The target is the UPF0310 protein HMPREF0556_10801 from Listeria grayi.

Target sequence: MMTKYWVGVASKNHVELGVDGGFSQLCHGKHAPLVRMKPGDFIFYYAPKVSLEGKESYQRIIALGKIVSEKPYQVSMGEDFHPYRKDVSFYHPEREVPLSELNQLAEWIEVRPRLRYGHFEISKSLFQAIGMLMFPSKKEK

Starting binder sequence: MLFIEPDEDDEIEIMPSYDALEVFFARKSKAGNWLLFSNHDGGKLKFKTFEEALEFVEDYFKN

The two are predicted to dock like this:
């Protein structure tokens, strides 16, 4: 019953595929991170870079979605790569949130090393703080 | 300098330090190619040999 709030990590190009396709894929296609997220949970996507093969930095949170399915499913992405995915309803952000703004949040600084894991839980308060940055017109709360 | 560590999922972690935020993962496909993944992306790269995959990672972290 308790809603959880997550951050996932993927390049800008991969996150855009997920937004267009309505899916979340995590940790180079692993099953376990998806199982941990339940319908009604929220996920922000942090994009450190533009593409897998390039070095072009991006370093911003670019997407917000709500998990809408319970069971992960597999797709084929070519030779011996069958990543797991989960259905996600994505919001239309007003703006992306650059790392320079995230770094002003004490709770972000505390969890920033977890970016290495590619998927991690955040507090509700951090989720709301990032949300206010992404949706500045809605900050009457 | 790169650190190379096998993991529980039959993948080889390749990283510039043990506390690096960006890490690559390599594994051999059934066809004999080497697949390379990143903890910061959902796609894959493909190389004929592990040495080629390692050279990519070395160049990636060099510049």
């Amino acid at each position: 019953m308790m809603t959880k709030y997550w951050v996932g990590v993927a390049s800008k190009n991969h996150v855009e595929l997920g937004v267009d396709g309505g899916f979340s894929q995590l940790c180079h296609g692993k099953h376990a991170p998806l199982v941990r997220m339940k319908p009604g949970d929220f996920i922000f996507y942090y994009a450190p870079k533009v593409s897998l093969e390039g070095k072009e930095s991006y370093q911003r949170i670019i997407a917000l979605g709500k998990i809408v399915s319970e069971k992960p499913y597999q797709v084929s992405m070519g030779e011996d790569f069958h990543p797991y995915r989960k259905d996600v309803s994505f919001y239309h952000p007003e703006r992306e949130v650059p790392l320079s703004e995230l770094n002003q949040l004490a709770e972000w600084i505390e969890v920033r090393p977890r970016l290495r894991y590619g998927h991690f839980e955040i507090s509700k308060s951090l989720f709301q703080a990032i949300g206010m940055l992404m949706f500045p017109s809605k900050k009457e709360k | 300098m790169l650190f190379i560590e096998p993991d529980e999922d039959d993948e080889i972690e390749i990283m510039p330090s043990y506390d690096a935020l960006e890490v690559f993962f390599a594994r051999k496909s059934k066809a004999g190619n080497w697949l390379l993944f990143s903890n910061h992306d959902g796609g894959k790269l493909k190389f004929k040999t592990f040495e080629e995959a390692l050279e990519f990672v070395e160049d990636y972290f060099k510049n």

All structures and outcomes here are computed predictions, not experimental measurements.

Q: What do R27Q and F37W do to the starting binder, our first reference?

A: It is predicted to bind much more weakly. On neighbouring strands, R27 hydrogen-bonds to the backbone of target D80 and F37 rests against target H28 and F81. The variant cannot be placed reliably, so crowding by the larger tryptophan is only a guess.

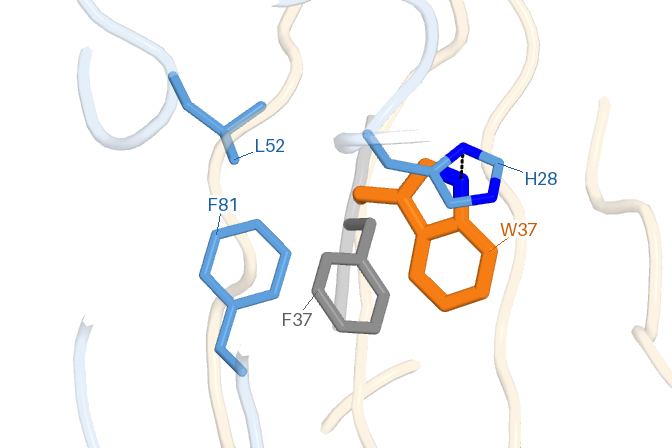
F37W near target H28, L52 and F81, with the old side chain gray, the new one orange and target residues blue. Dashes in these pictures mark polar contacts in a single prediction; only those that persist from model to model count as bonds in the text.

Q: How does the binder fare with the loop swaps D9W and D41T?

A: Predicted binding is weaker. D9 forms a salt bridge with target K30, while D41 hydrogen-bonds to target S11 and touches L52. Both swaps remove a negative charge, but the variant's pose is too uncertain to show which matters.

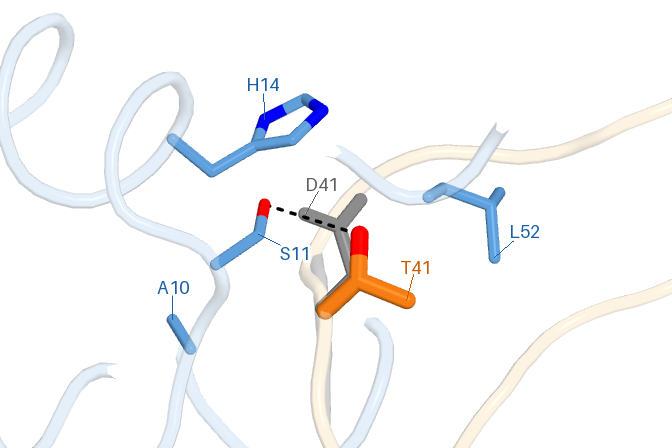
D41T near target A10, S11, H14 and L52.

Q: What about E22M with N33Q?

A: Predicted binding is about the same, and the reference stays. Loop residue 22 trades a salt bridge with target K49 for nonpolar contact with it. Strand residues 33 and 29 lose their hydrogen bonds to target E79. These polar links seem dispensable, or the new packing offsets them.

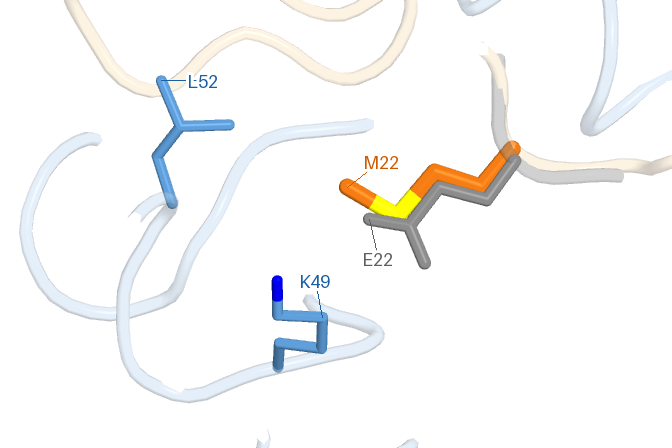
E22M near target K49 and L52.

Q: What happens with D41A and G43M, in the same loop?

A: This variant is predicted to bind more weakly. Alanine cannot keep D41's side-chain hydrogen bond to target S11, and methionine adds bulk where G43 grazes target H14, L52, M77 and F81. Either could hurt, and no dependable pose separates them.

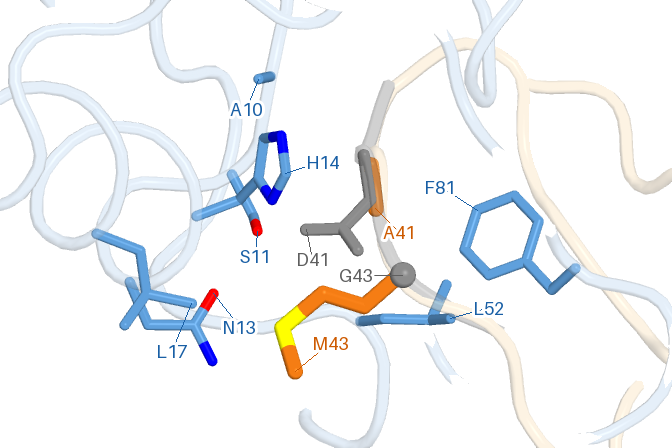
D41A and G43M near target S11, H14, L52 and F81.

Q: Where do D7N and M15D lead?

A: To a design predicted to bind more tightly, which becomes the reference. Both sit on strands. Residue 7 stays clear of the target, while M15, which only brushed target R116, becomes an aspartate that forms a salt bridge with it. That charge pairing is the likelier cause, though it is not tested alone.

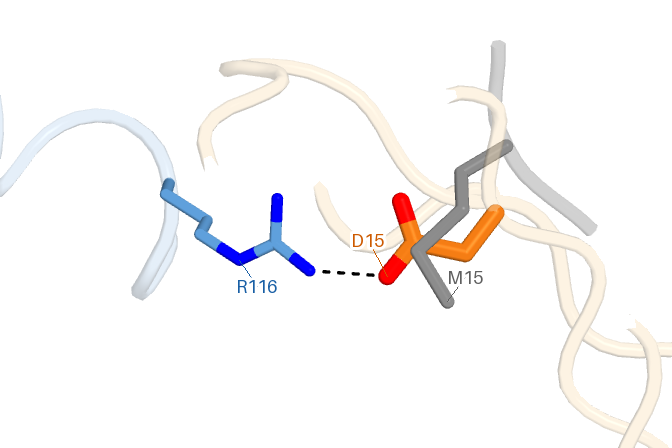
M15D near target R116.

Q: How do the strand swaps R27Y and N33D compare?

A: The pair is predicted to bind more weakly. Y27 loses the hydrogen bond to target D80's backbone, and both D33 and binder S29 let go of target E79. An aspartate beside these acidic target residues may be repelled.

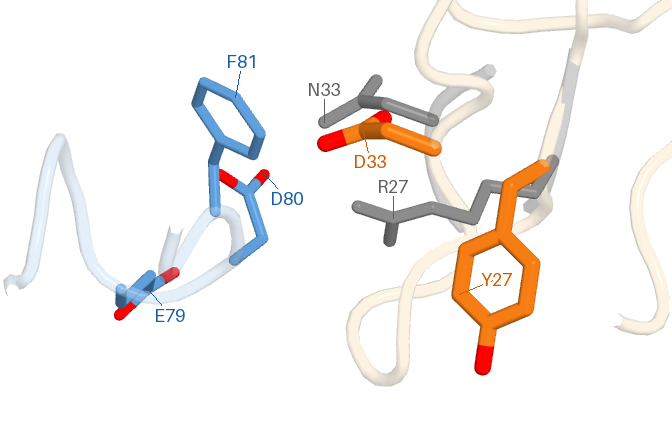
R27Y and N33D near target E79, D80 and F81.

Q: What follows from D41S and N63Y?

A: Much weaker predicted binding. In the current reference, D41 lies against target A10, Q25 and L26, hydrogen-bonding to Q25 and the backbones of V9, S11 and H28. Terminal N63 merely skims target K55. The variant's position is unresolved, but losing the well-connected aspartate is the stronger suspect.

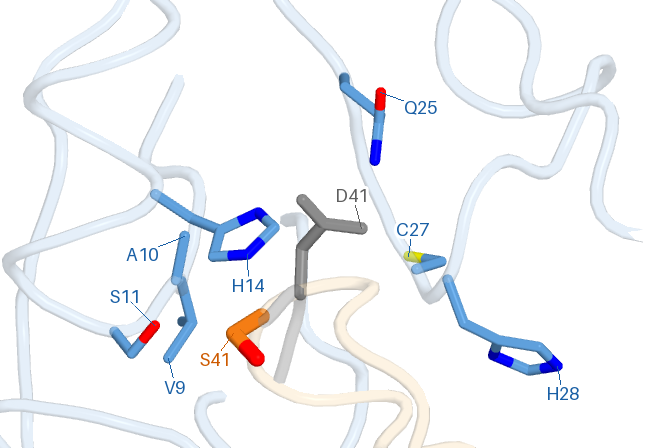
D41S laid onto the reference pose, near target V9, S11, Q25 and H28.

Q: Suppose tryptophan goes in twice, as Y18W and L45W?

A: The binder is then predicted to bind far more weakly. Loop residue Y18 reaches target R116 through a backbone hydrogen bond, and strand residue L45 nestles against target L52 and E53. A large ring may not fit in place of leucine, though no trustworthy pose confirms this.

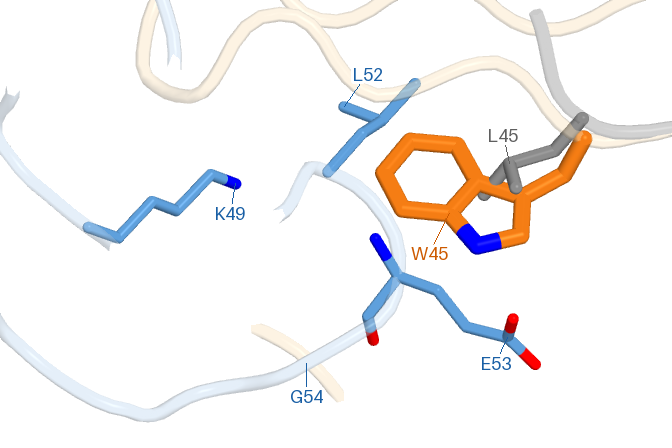
L45W laid onto the reference pose, near target K49, L52, E53 and G54.

Q: What if N33D is paired with L35Y?

A: Binding is predicted to weaken. On its strand, Y35 keeps leucine's contact with target D80 and adds a hydrogen bond to E79's backbone. However, D33 and binder S29 lose target E79, and binder R27 leaves D80 for a spot near the like charge of target K30. Both N33D variants do worse whereas the N33Q variant held level, suggesting that negative charge is unwelcome here.

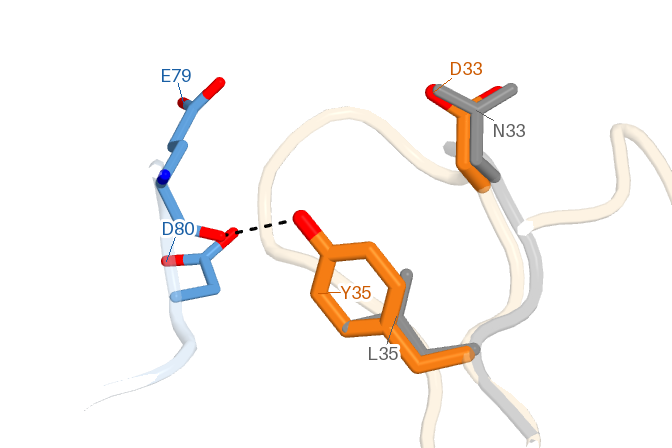
L35Y and N33D near target E79 and D80.

Q: What comes of two histidines, K30H and L45H?

A: This design is predicted to bind much more weakly. The binder's loop residue K30 lies against target D80 with a backbone hydrogen bond, and L45 offers target L52 a nonpolar surface. Histidine may replace either poorly, but the complex is too uncertain to say.

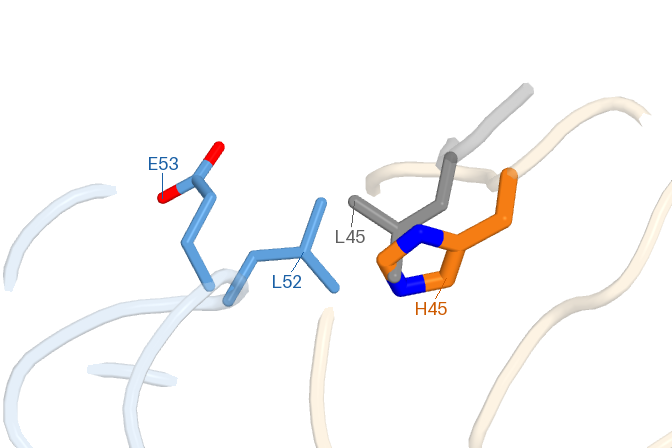
L45H near target L52 and E53.

Q: How about Y18P with V23I?

A: Together they are predicted to bind more tightly, and both enter the reference. P18 keeps the backbone hydrogen bond to target R116, and strand residue 23 still only grazes that arginine. The contacts do not explain the gain, although proline might stiffen the loop in a useful shape.

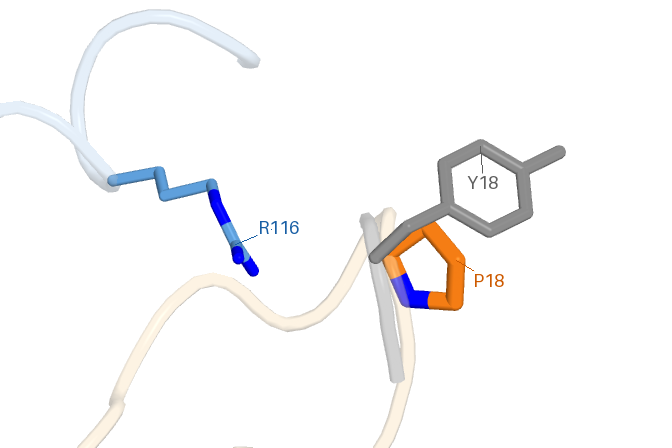
Y18P near target R116.

Q: What is the effect of S29A and Y60W?

A: Predicted binding hardly moves, so neither is kept. A29 gives up the hydrogen bond to target E79. In the helix, W60 exchanges tyrosine's hydrogen bond to target K49 for broader contact across K49, G54 and K55. Losses and gains may cancel.

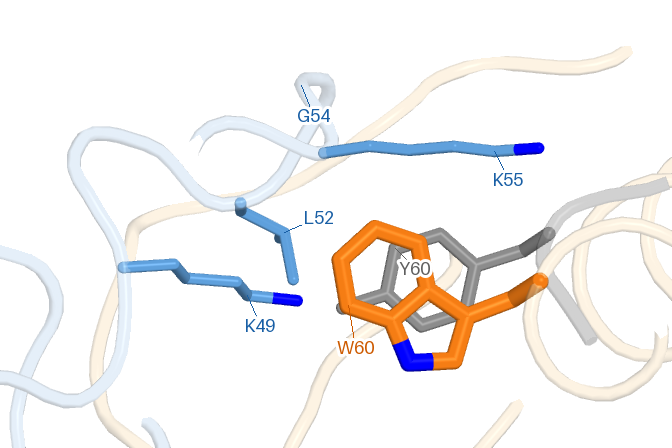
Y60W near target K49, L52, G54 and K55.

Q: And E22D with L36H?

A: The prediction is much weaker binding, with no reliable pose. Aspartate shortens the side chain that pairs with target K49, and histidine makes a strand position that brushes target L52 more polar. Since uncharged M22 was tolerated, a lost salt bridge alone is an unlikely explanation. Reach at 22 or the binder's own packing at 36 may matter.

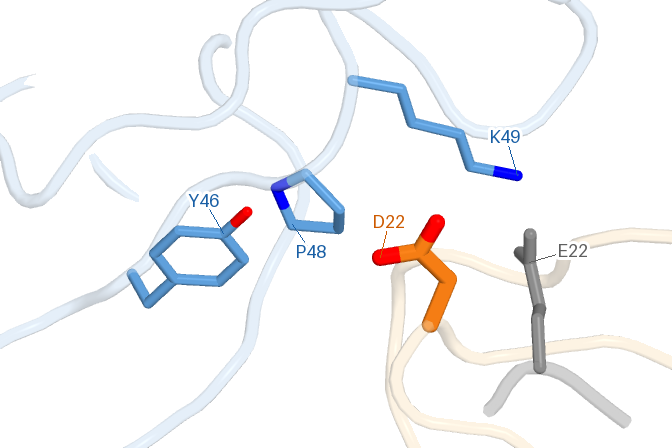
E22D laid onto the reference pose, near target Y46, P48 and K49.

Q: What do P18F and L45D bring?

A: The variant is predicted to bind far more weakly. F18 retains the backbone hydrogen bond to target R116, but D45 gives up leucine's contact with target L52 and sets a negative charge beside E53. Binder K44 also loses its hydrogen bond to target M77's backbone. Repulsion and lost packing are plausible causes, and removing proline may contribute.

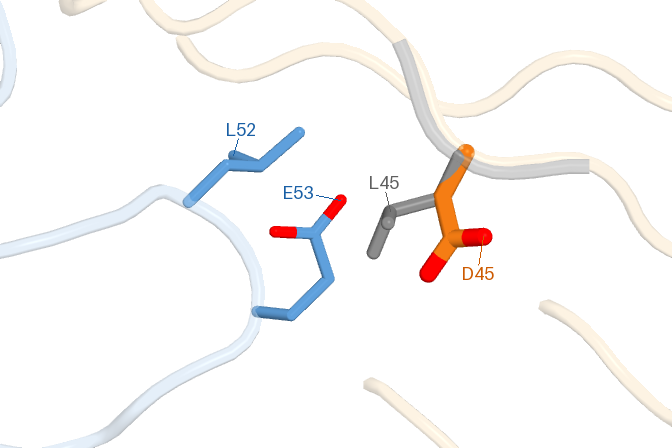
L45D near target L52 and E53.

Q: How does the binder respond to A31K and N39S, both in loops?

A: It is predicted to bind much more tightly, and this becomes the reference. K31 settles against target E79, which alanine scarcely reached, bringing positive charge to an acidic patch. The smaller S39 preserves the hydrogen bond to target R116's backbone. Binder L21 gains a backbone hydrogen bond to R116, I23 closes against it, and F24 meets target L52. The fit seems snugger, but neither swap can be credited alone.

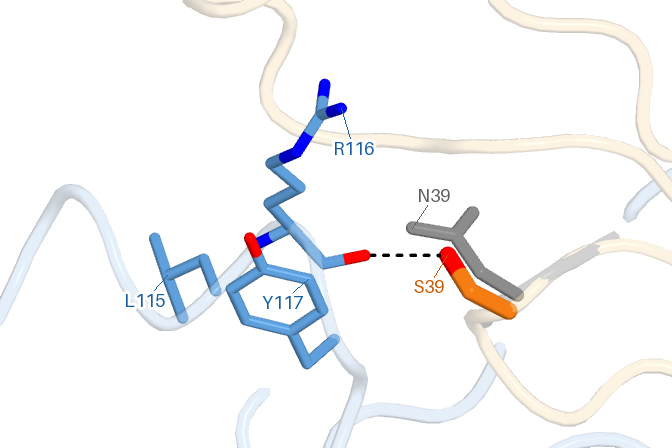
N39S near target L115, R116 and Y117.

Q: What changes with L21M and F56L?

A: The design is predicted to bind more weakly. In its loop, M21 touches target R112, P113 and L115 but lacks leucine's backbone hydrogen bond to R116. Helix residue 56 loses its faint contact with target L52 and E53. Binder F24 and S38 also leave L52, so the interface may loosen beyond the swapped sites.

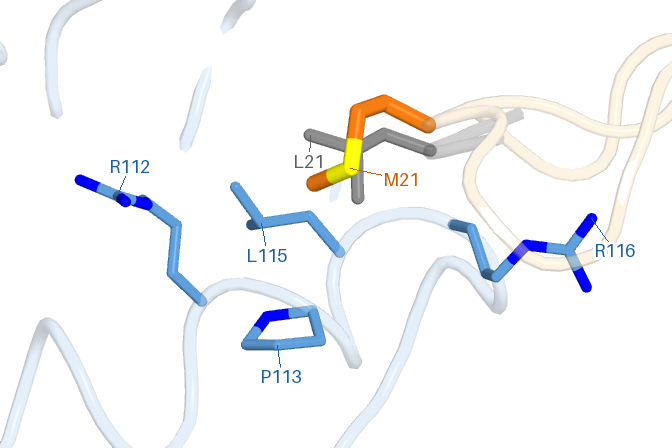
L21M near target R112, P113, L115 and R116.

Q: What of R27K and D59E, which both preserve charge?

A: Predicted binding is essentially unchanged, and the reference stands. E59 keeps the helix's salt bridge with target K55. K27 drops the hydrogen bond to target D80's backbone, so positive charge here may count for more than that bond.

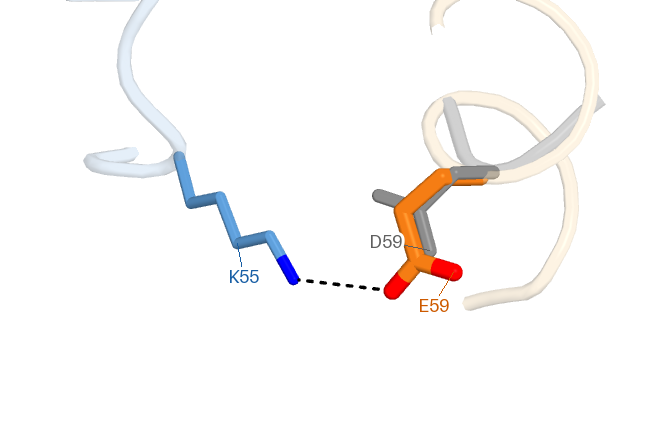
D59E near target K55.

Q: What results from P18I and E22A?

A: The binder is predicted to bind much more weakly. In this reference, P18 and E22 only skim target R116, with E22 also brushing L52. I18 makes a backbone hydrogen bond to R116, but binder L21 loses its own, along with its contact with target P113. A shift in the loop could explain this, and either swap might cause it.

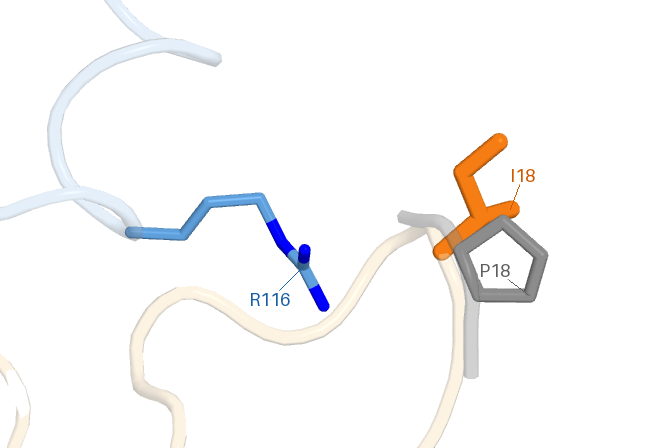
P18I near target R116.

The best design carries D7N, M15D, Y18P, V23I, A31K and N39S, and is predicted to bind much more tightly than the start.

Final binder sequence: MLFIEPNEDDEIEIDPSPDALEIFFARKSKKGNWLLFSSHDGGKLKFKTFEEALEFVEDYFKN

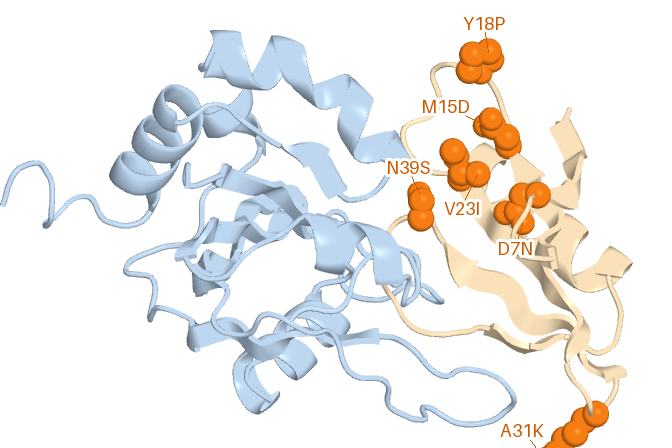
The final complex, with the target pale blue, the binder pale orange and side chains that differ from the start as orange spheres.

The predictions favor a binder that surrounds target R116, with an aspartate at 15, backbone hydrogen bonds from the loop through L21, and contact from I23 and S39. They also favor proline at 18, although the contacts do not show why. Beside target E79 and D80, they favor positive side chains at binder positions 27, 30, 31 and 46, and a neutral one at 33.

Elsewhere, the predictions favor keeping D41 against target V9 to S11 and Q25, L45 against target L52 and E53, and phenylalanines at 25 and 37 against target H28. Acidic residues at 9, 11 and 59 complement target K30 and K55, while positions 29, 59 and 60 tolerate the changes tried.

The swaps to avoid, by these predictions, are negative charge at 33 or 45, rings at 45, shorter side chains at 22, and replacements for D41. Because every trial pairs swaps, each of these preferences remains an inference.